Editing a minibinder against a putative arsenate reductase

The target was a putative arsenate reductase from Actinomycetes.

Target sequence: MSTRPSVLFVCVKNGGKSQMAAALMRQRHGDAVDVYSAGTHPGDKLNTQSVASLEEVGASVTGEHPKPIDPALLDSVQRVIILGDEAHIDQPGSAQVDRWITDEPSTRGIEGARAHGSDPR

Starting binder sequence: MFAELFAMALKSMLKNADNLSKKDKKILREIIREVEEDPDKITEKQYEEAFRIMEKQYNDDDKDWKIIFELFLEVLFEAIKKQAKKKKKKKN

Modelled complex:
Amino acid sequence: MSTRPSVLFVCVKNGGKSQMAAALMRQRHGDAVDVYSAGTHPGDKLNTQSVASLEEVGASVTGEHPKPIDPALLDSVQRVIILGDEAHIDQPGSAQVDRWITDEPSTRGIEGARAHGSDPR
Amino acid sequence: MFAELFAMALKSMLKNADNLSKKDKKILREIIREVEEDPDKITEKQYEEAFRIMEKQYNDDDKDWKIIFELFLEVLFEAIKKQAKKKKKKKN
């Protein structure tokens, strides 16, 4: 049983943002935190630009692939962080869920939201 | 790409900014703007200020969250600087 802090990073496809966040945290602090990533609608493969960026800084996603949220993780991790405005978790379980947005809150209502053409990433 | 993640974390601090002074909010917005406009120029001092502001926002009851957030800011800042350093090296 882990006594360490635990976090699940979530985005839509689990090929970019959530994979980068998890890879950096796992590489640097994998002995201090349990780190996971998942997608609400996982894609087919990791984002090639994201993988290249990670390699430039010495981080690896070897053995990783886009994957759906494991419901057991929602019941076991201390925090779930949704990266961006697009992903949604219908049944978050017992985890505390936080959303980190792409826009500053003070400007969000002025620009308006995208109407119906949101990219499901 | 790393800059976007760093900025997202800082923006989440503004969202829950009840414990932040007007001065600290202004500092945080300036860091966000710099990271989004030119991440290669973000400084260690700006990172240290973001870290200081983060510590003011969270109390002892949020210890696990504070640790997660702190480590995230650290790894993203380091990734941004490593990427900037590699760009300078490739310039030649």

None of these binders was made or tested; all structures and binding effects are computed predictions.

Carrying E36L, W65R and K87R, the first variant was predicted to bind better than the start, and became the parent for further editing. Binder Trp65, on helix 4, had lain against target Arg79, Ile81 and Trp100. The arginine instead formed a salt bridge with target Asp98, while binder Asp64 paired with target Arg79, perhaps offsetting the two arginines' proximity. Binder positions 36 and 87 made no lasting target contact.

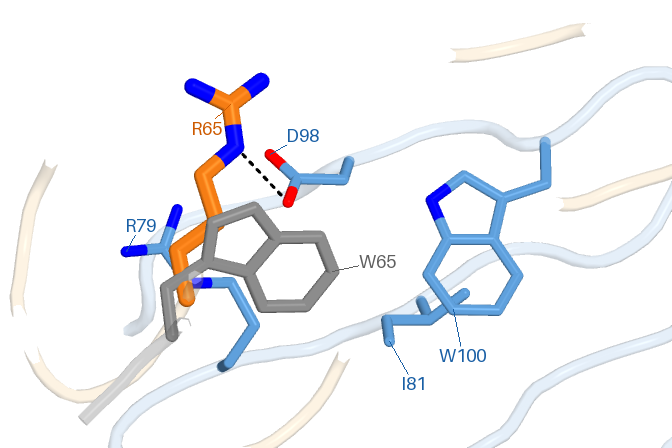
W65R, with the old side chain gray, the new one orange, and target Arg79, Ile81, Asp98 and Trp100 blue. Here and below, any dashes link polar atoms that lie close in one sampled model; some don't hold up in repeat predictions, and the text doesn't count them.

F2Y and K11S, in helix 1, had a neutral influence on predicted binding, so the parent stayed. The tyrosine kept most of the phenylalanine's packing and added hydrogen bonds to the backbone of target Ser53 and Leu54. The serine still touched target Thr102 but lost the lysine's hydrogen bond to its backbone.

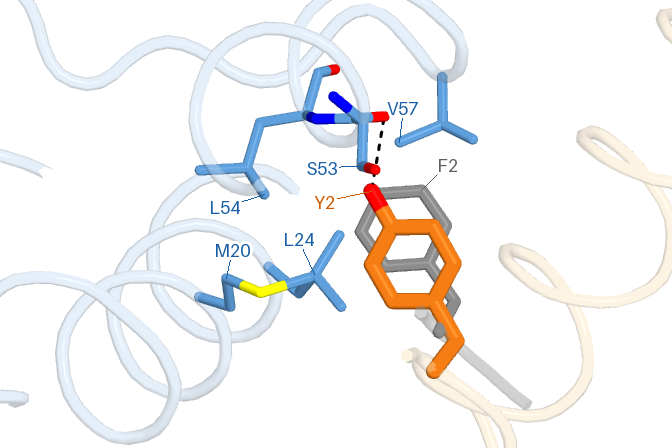
F2Y among target Met20, Leu24, Ser53, Leu54 and Val57.

Checked in silico, R65W, L71H and K86L looked like a wash and were dropped. The restored tryptophan recovered target Ile81 and Trp100, while the salt bridges to target Asp98 and Arg79 disappeared. Binder His71 kept the leucine's neighbors, and Leu86 rested against target Glu56. Packing and charge pairing may have been comparable options around position 65.

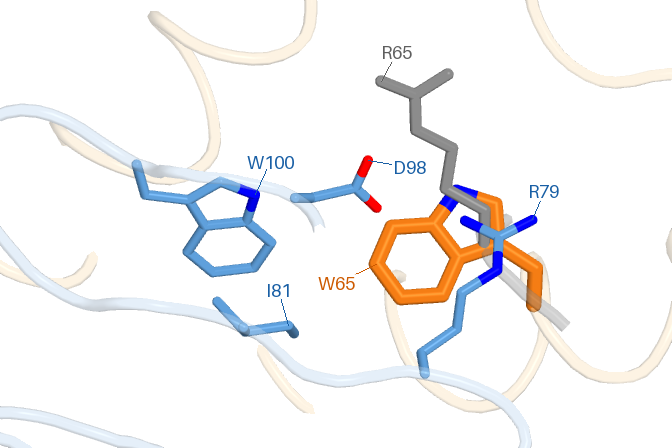
R65W beside target Arg79, Ile81, Asp98 and Trp100.

With F72M and V75A in helix 4, the binder improved in predicted binding and became the parent. Binder Met72 kept the ring's contacts with target Phe9, Ala21 and Trp100 and also reached Met25. Binder Ala75 let go of that methionine but stayed against target Leu24 and Arg28. A flexible chain beside a smaller neighbor may have seated the helix better, since the backbone of binder Leu71 gained a hydrogen bond to target His29.

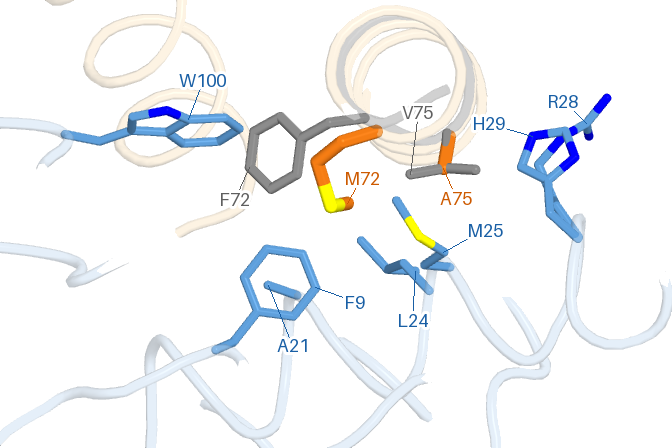
F72M and V75A with target Phe9, Ala21, Leu24, Met25, Arg28, His29 and Trp100.

L5M and K86L neither favored nor disfavored modelled binding, and were not kept. On helix 1, binder Met5 held on to target Lys17 and Met20 and traded Leu83 for Ala21, one nonpolar contact for another. Binder Leu86 still touched target Glu56, without the lysine's hydrogen bond to its backbone.

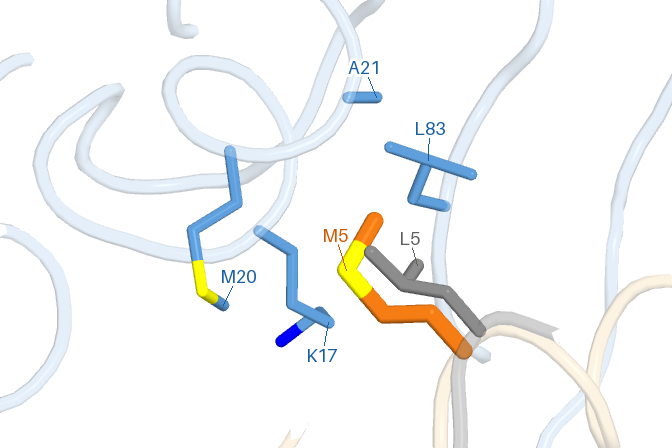
L5M near target Lys17, Met20, Ala21 and Leu83.

The trial of M1D, L71E and E74D came out as a computed downgrade. Binder Asp1 exchanged the methionine's packing against target Met20, Gln49 and Ser50 for a hydrogen bond to Ser53, and binder Glu71 lost target Val33. Binder Asp74 kept the salt bridge to target Arg28. Putting charges where nonpolar chains had packed was a plausible cost.

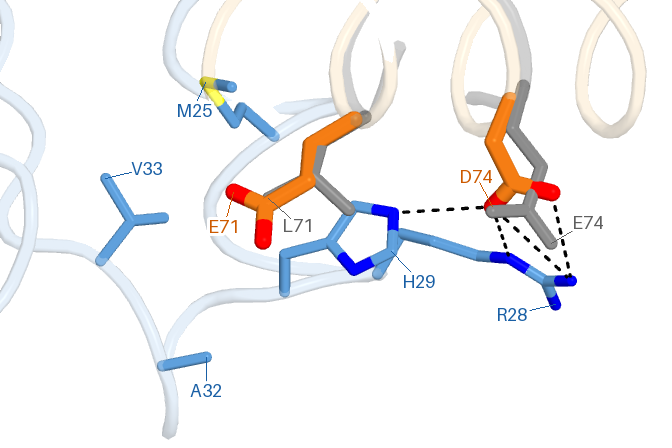
L71E and E74D with target Met25, Arg28, His29, Ala32 and Val33.

Carrying F69T and E78D, the binder was essentially unchanged in predicted binding, and the parent stood. Binder Thr69 only grazed target Trp100, where the phenylalanine had packed, while binder Asp78 formed a salt bridge with target Arg28. The changes may have cancelled, or both mattered little.

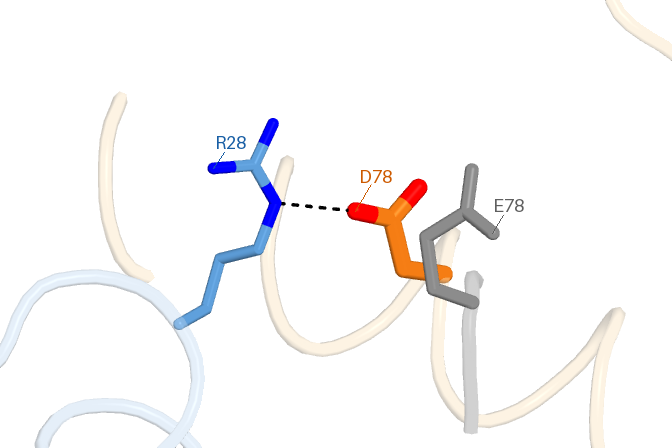
E78D beside target Arg28.

S12L, F69I and Q83Y strongly disfavored binding in the prediction. Binder Tyr83 lay against target Glu56 and Val57 but lost the glutamine's hydrogen bond to Glu56. Target Trp100 now met a bulkier residue at binder position 12 and had little contact with position 69. These shifts did not clearly explain so large a drop.

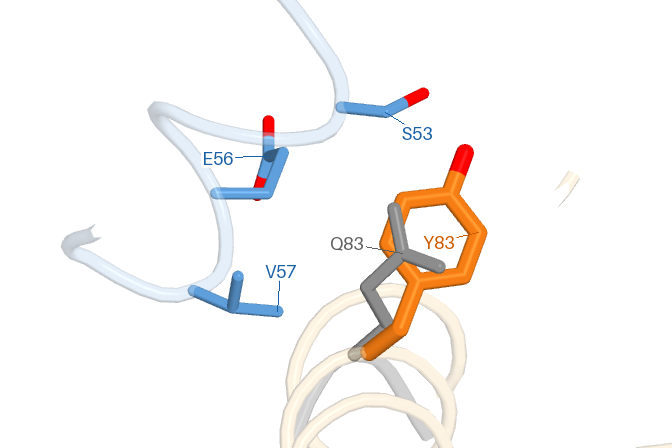
Q83Y near target Ser53, Glu56 and Val57.

In the calculation, L5V, D64E and L71G came out about even with the parent, which was retained. Binder Val5 scarcely reached the target, and Gly71 kept only its backbone hydrogen bond to target His29. The longer binder Glu64 touched target Pro5 and paired with Arg79, possibly making up for the lost packing.

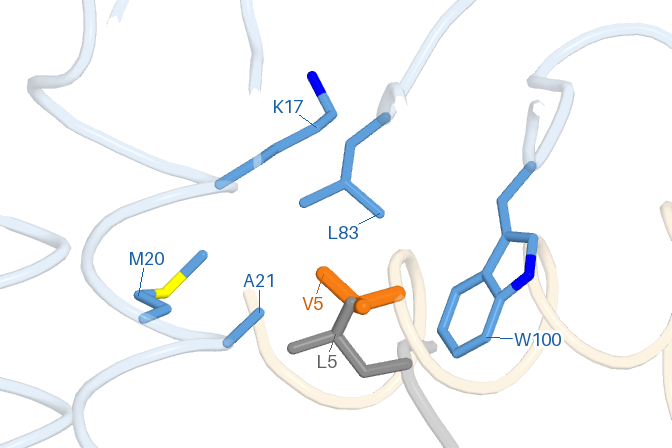
L5V with target Lys17, Met20, Ala21, Leu83 and Trp100.

With L5N, L71I and E78M, predicted binding was impaired relative to the parent. Binder Asn5 hydrogen-bonded to the backbone of target Lys17 in place of the leucine's packing. Binder Ile71 lost the backbone bond to target His29, while Met78 stayed against target Arg28. Since valine had been tolerated at position 5, any cost there may have come from polarity more than lost contact.

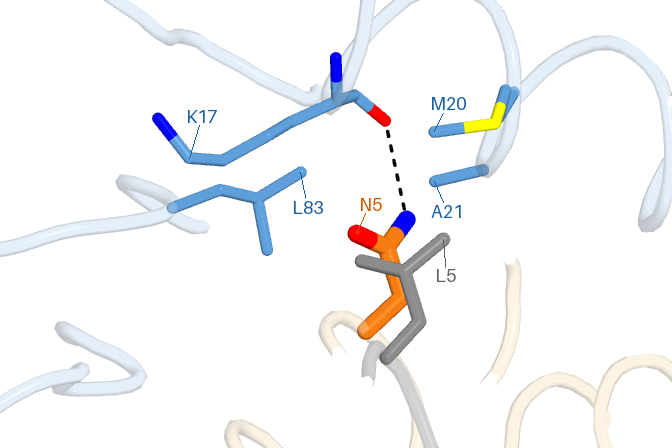
L5N near target Lys17, Met20, Ala21 and Leu83.

M8V, I68L and L71N disfavored modelled binding. Binder Met8 had spanned target Lys17, Leu83, Trp100, Ile101 and Thr102, whereas the short, branched valine reached only Trp100. Binder Leu68 traded target Pro5 for Ile81, and binder Asn71 lost the backbone bond to target His29. The shrunken footprint at position 8 was a likely contributor, though it was not tested alone.

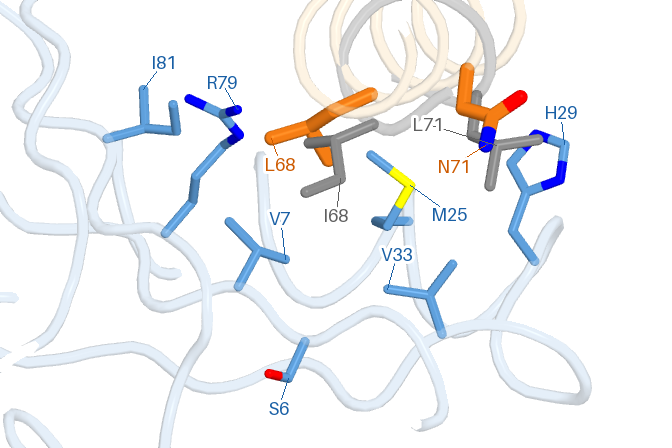
I68L and L71N with target Val7, Met25, His29, Val33, Arg79 and Ile81.

Checked in silico, K11S, F69T and L71M looked like an upgrade, and all were carried into a new parent. Binder Met71 kept the backbone bond to target His29 and added Ala32 to its contacts with His29 and Val33. Binder Ser11 hydrogen-bonded to the backbone of target Asp103, a residue that also gained packing from binder Leu14 and a salt bridge from binder Arg29. Binder Thr69 again only brushed target Trp100. K11S and F69T had each appeared in neutral trials, hinting at a role for L71M without isolating it.

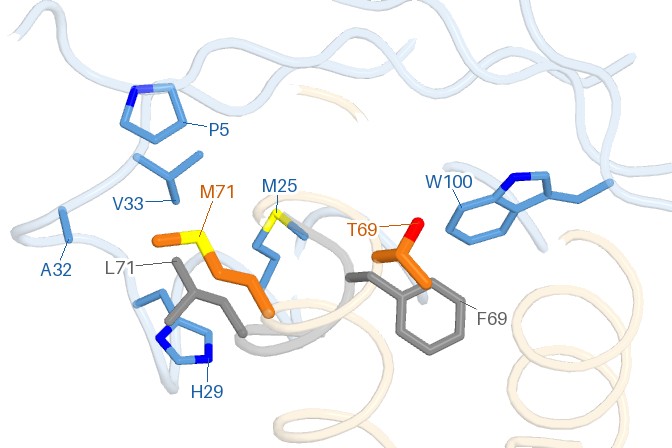
L71M and F69T with target Pro5, Met25, His29, Ala32, Val33 and Trp100.

Carrying M1S, K15R and Q83R, the binder was expected to bind less well than this parent. Binder Ser1 lost nearly all the methionine's packing, and Arg15, in a binder loop, touched target Ile101 instead of bonding to the backbone of target Arg99. Binder Arg83 made a salt bridge with target Glu56, apparently too little to compensate.

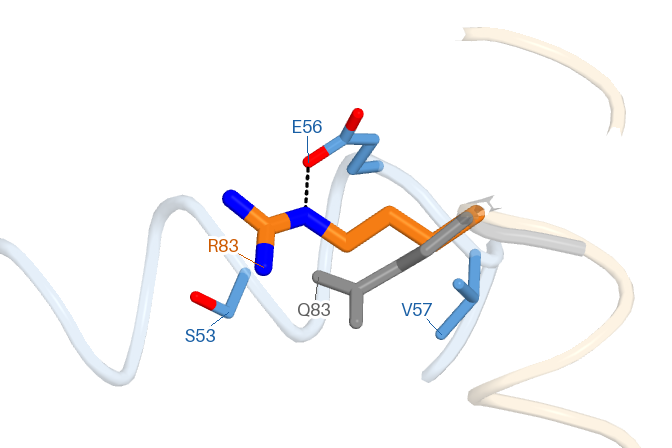
Q83R near target Ser53, Glu56 and Val57.

I53L, D64T and Q83R worked against predicted binding. Binder Thr64 replaced the salt bridge to target Arg79 with a hydrogen bond, and binder Arg83 this time merely leaned on target Glu56. Position 53, in helix 3, had no consistent target contact. Helix 1 also lost its contacts with target Asp103, so the cost may have been spread out.

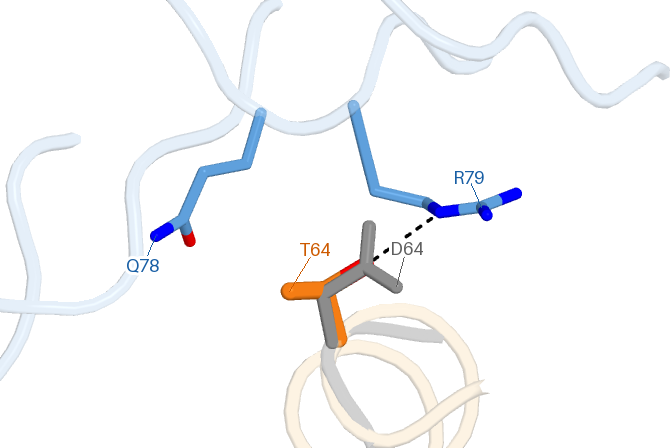
D64T beside target Gln78 and Arg79.

In the model, E4A, E74D and A79M looked like a downgrade. Binder position 4 remained peripheral, and Asp74 kept its pairing with target Arg28. Binder Met79 met target Leu24 and Val57 as the alanine had, but binder Lys82 and Lys86 lost packing against target Val57 and Glu56, respectively. The extra bulk may have eased that end of helix 4 away.

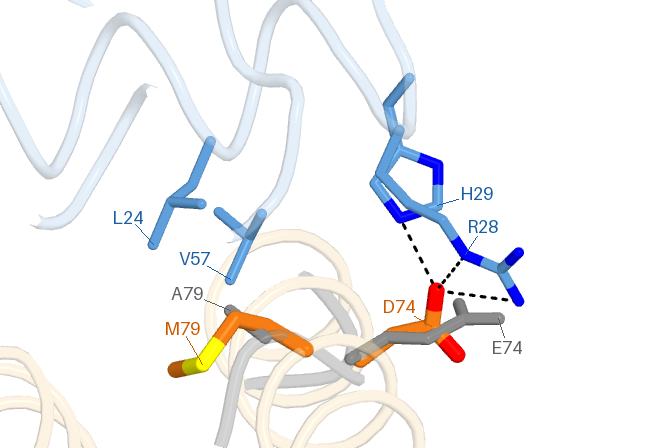
A79M and E74D with target Leu24, Arg28, His29 and Val57.

K15E, A79P and Q83S strongly disfavored predicted binding. Binder Glu15 lost the bond to the backbone of target Arg99, and binder Ser83 hardly reached target Glu56. Binder Pro79 kept the alanine's neighbors, but proline lacks the amide hydrogen that a helix needs and may have distorted helix 4.

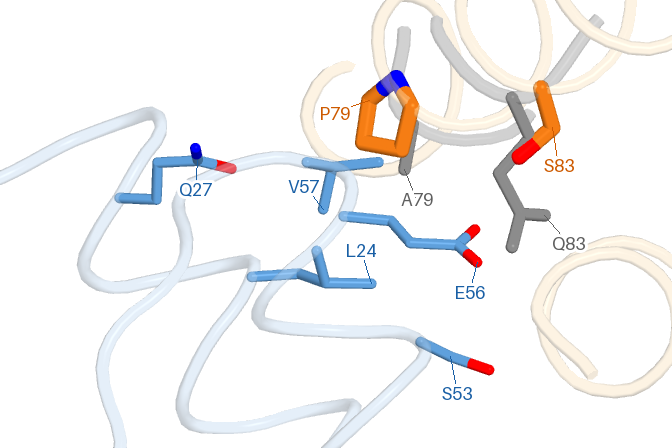
A79P and Q83S with target Leu24, Gln27, Ser53, Glu56 and Val57.

The best design came from the twelfth trial and carried K11S, E36L, W65R, F69T, L71M, F72M, V75A and K87R. It was predicted to bind far better than the start, with a confidently modelled interface.

Final binder sequence: MFAELFAMALSSMLKNADNLSKKDKKILREIIREVLEDPDKITEKQYEEAFRIMEKQYNDDDKDRKIITEMMLEALFEAIKKQAKKRKKKKN

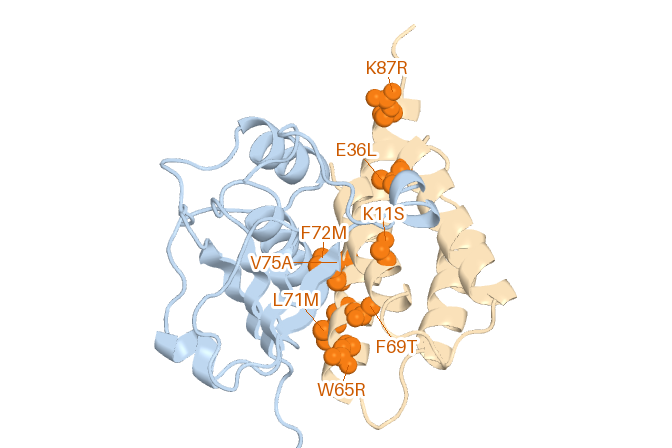
The final complex, with the target pale blue, the binder pale orange, and side chains that differ from the start as orange spheres.

Taken together, the predictions favored a nonpolar face on helices 1 and 4. Binder Met1, Phe2, Leu5 and Met8 covered the surface around target Met20, Leu83 and Trp100, and binder Ile68 sat against target Val7. Helix 4 did best with flexible methionines at 71 and 72, toward target His29 and Phe9, and small alanines at 75 and 79 against target Leu24. Around that core, the favored binder offered polar partners: Ser11 for target Asp103, Lys15 for the backbone of target Arg99, an acid at 64 for target Arg79, Arg65 for target Asp98, Glu74 for target Arg28, and Gln83 for target Glu56.

The predictions went against designs with polar replacements at binder positions 1 or 5, a shorter chain at 8 or 74, leucine at 12, methionine or proline at 79, or any tested replacement of Gln83. Because edits always came in groups, each of these single-position preferences remains an inference.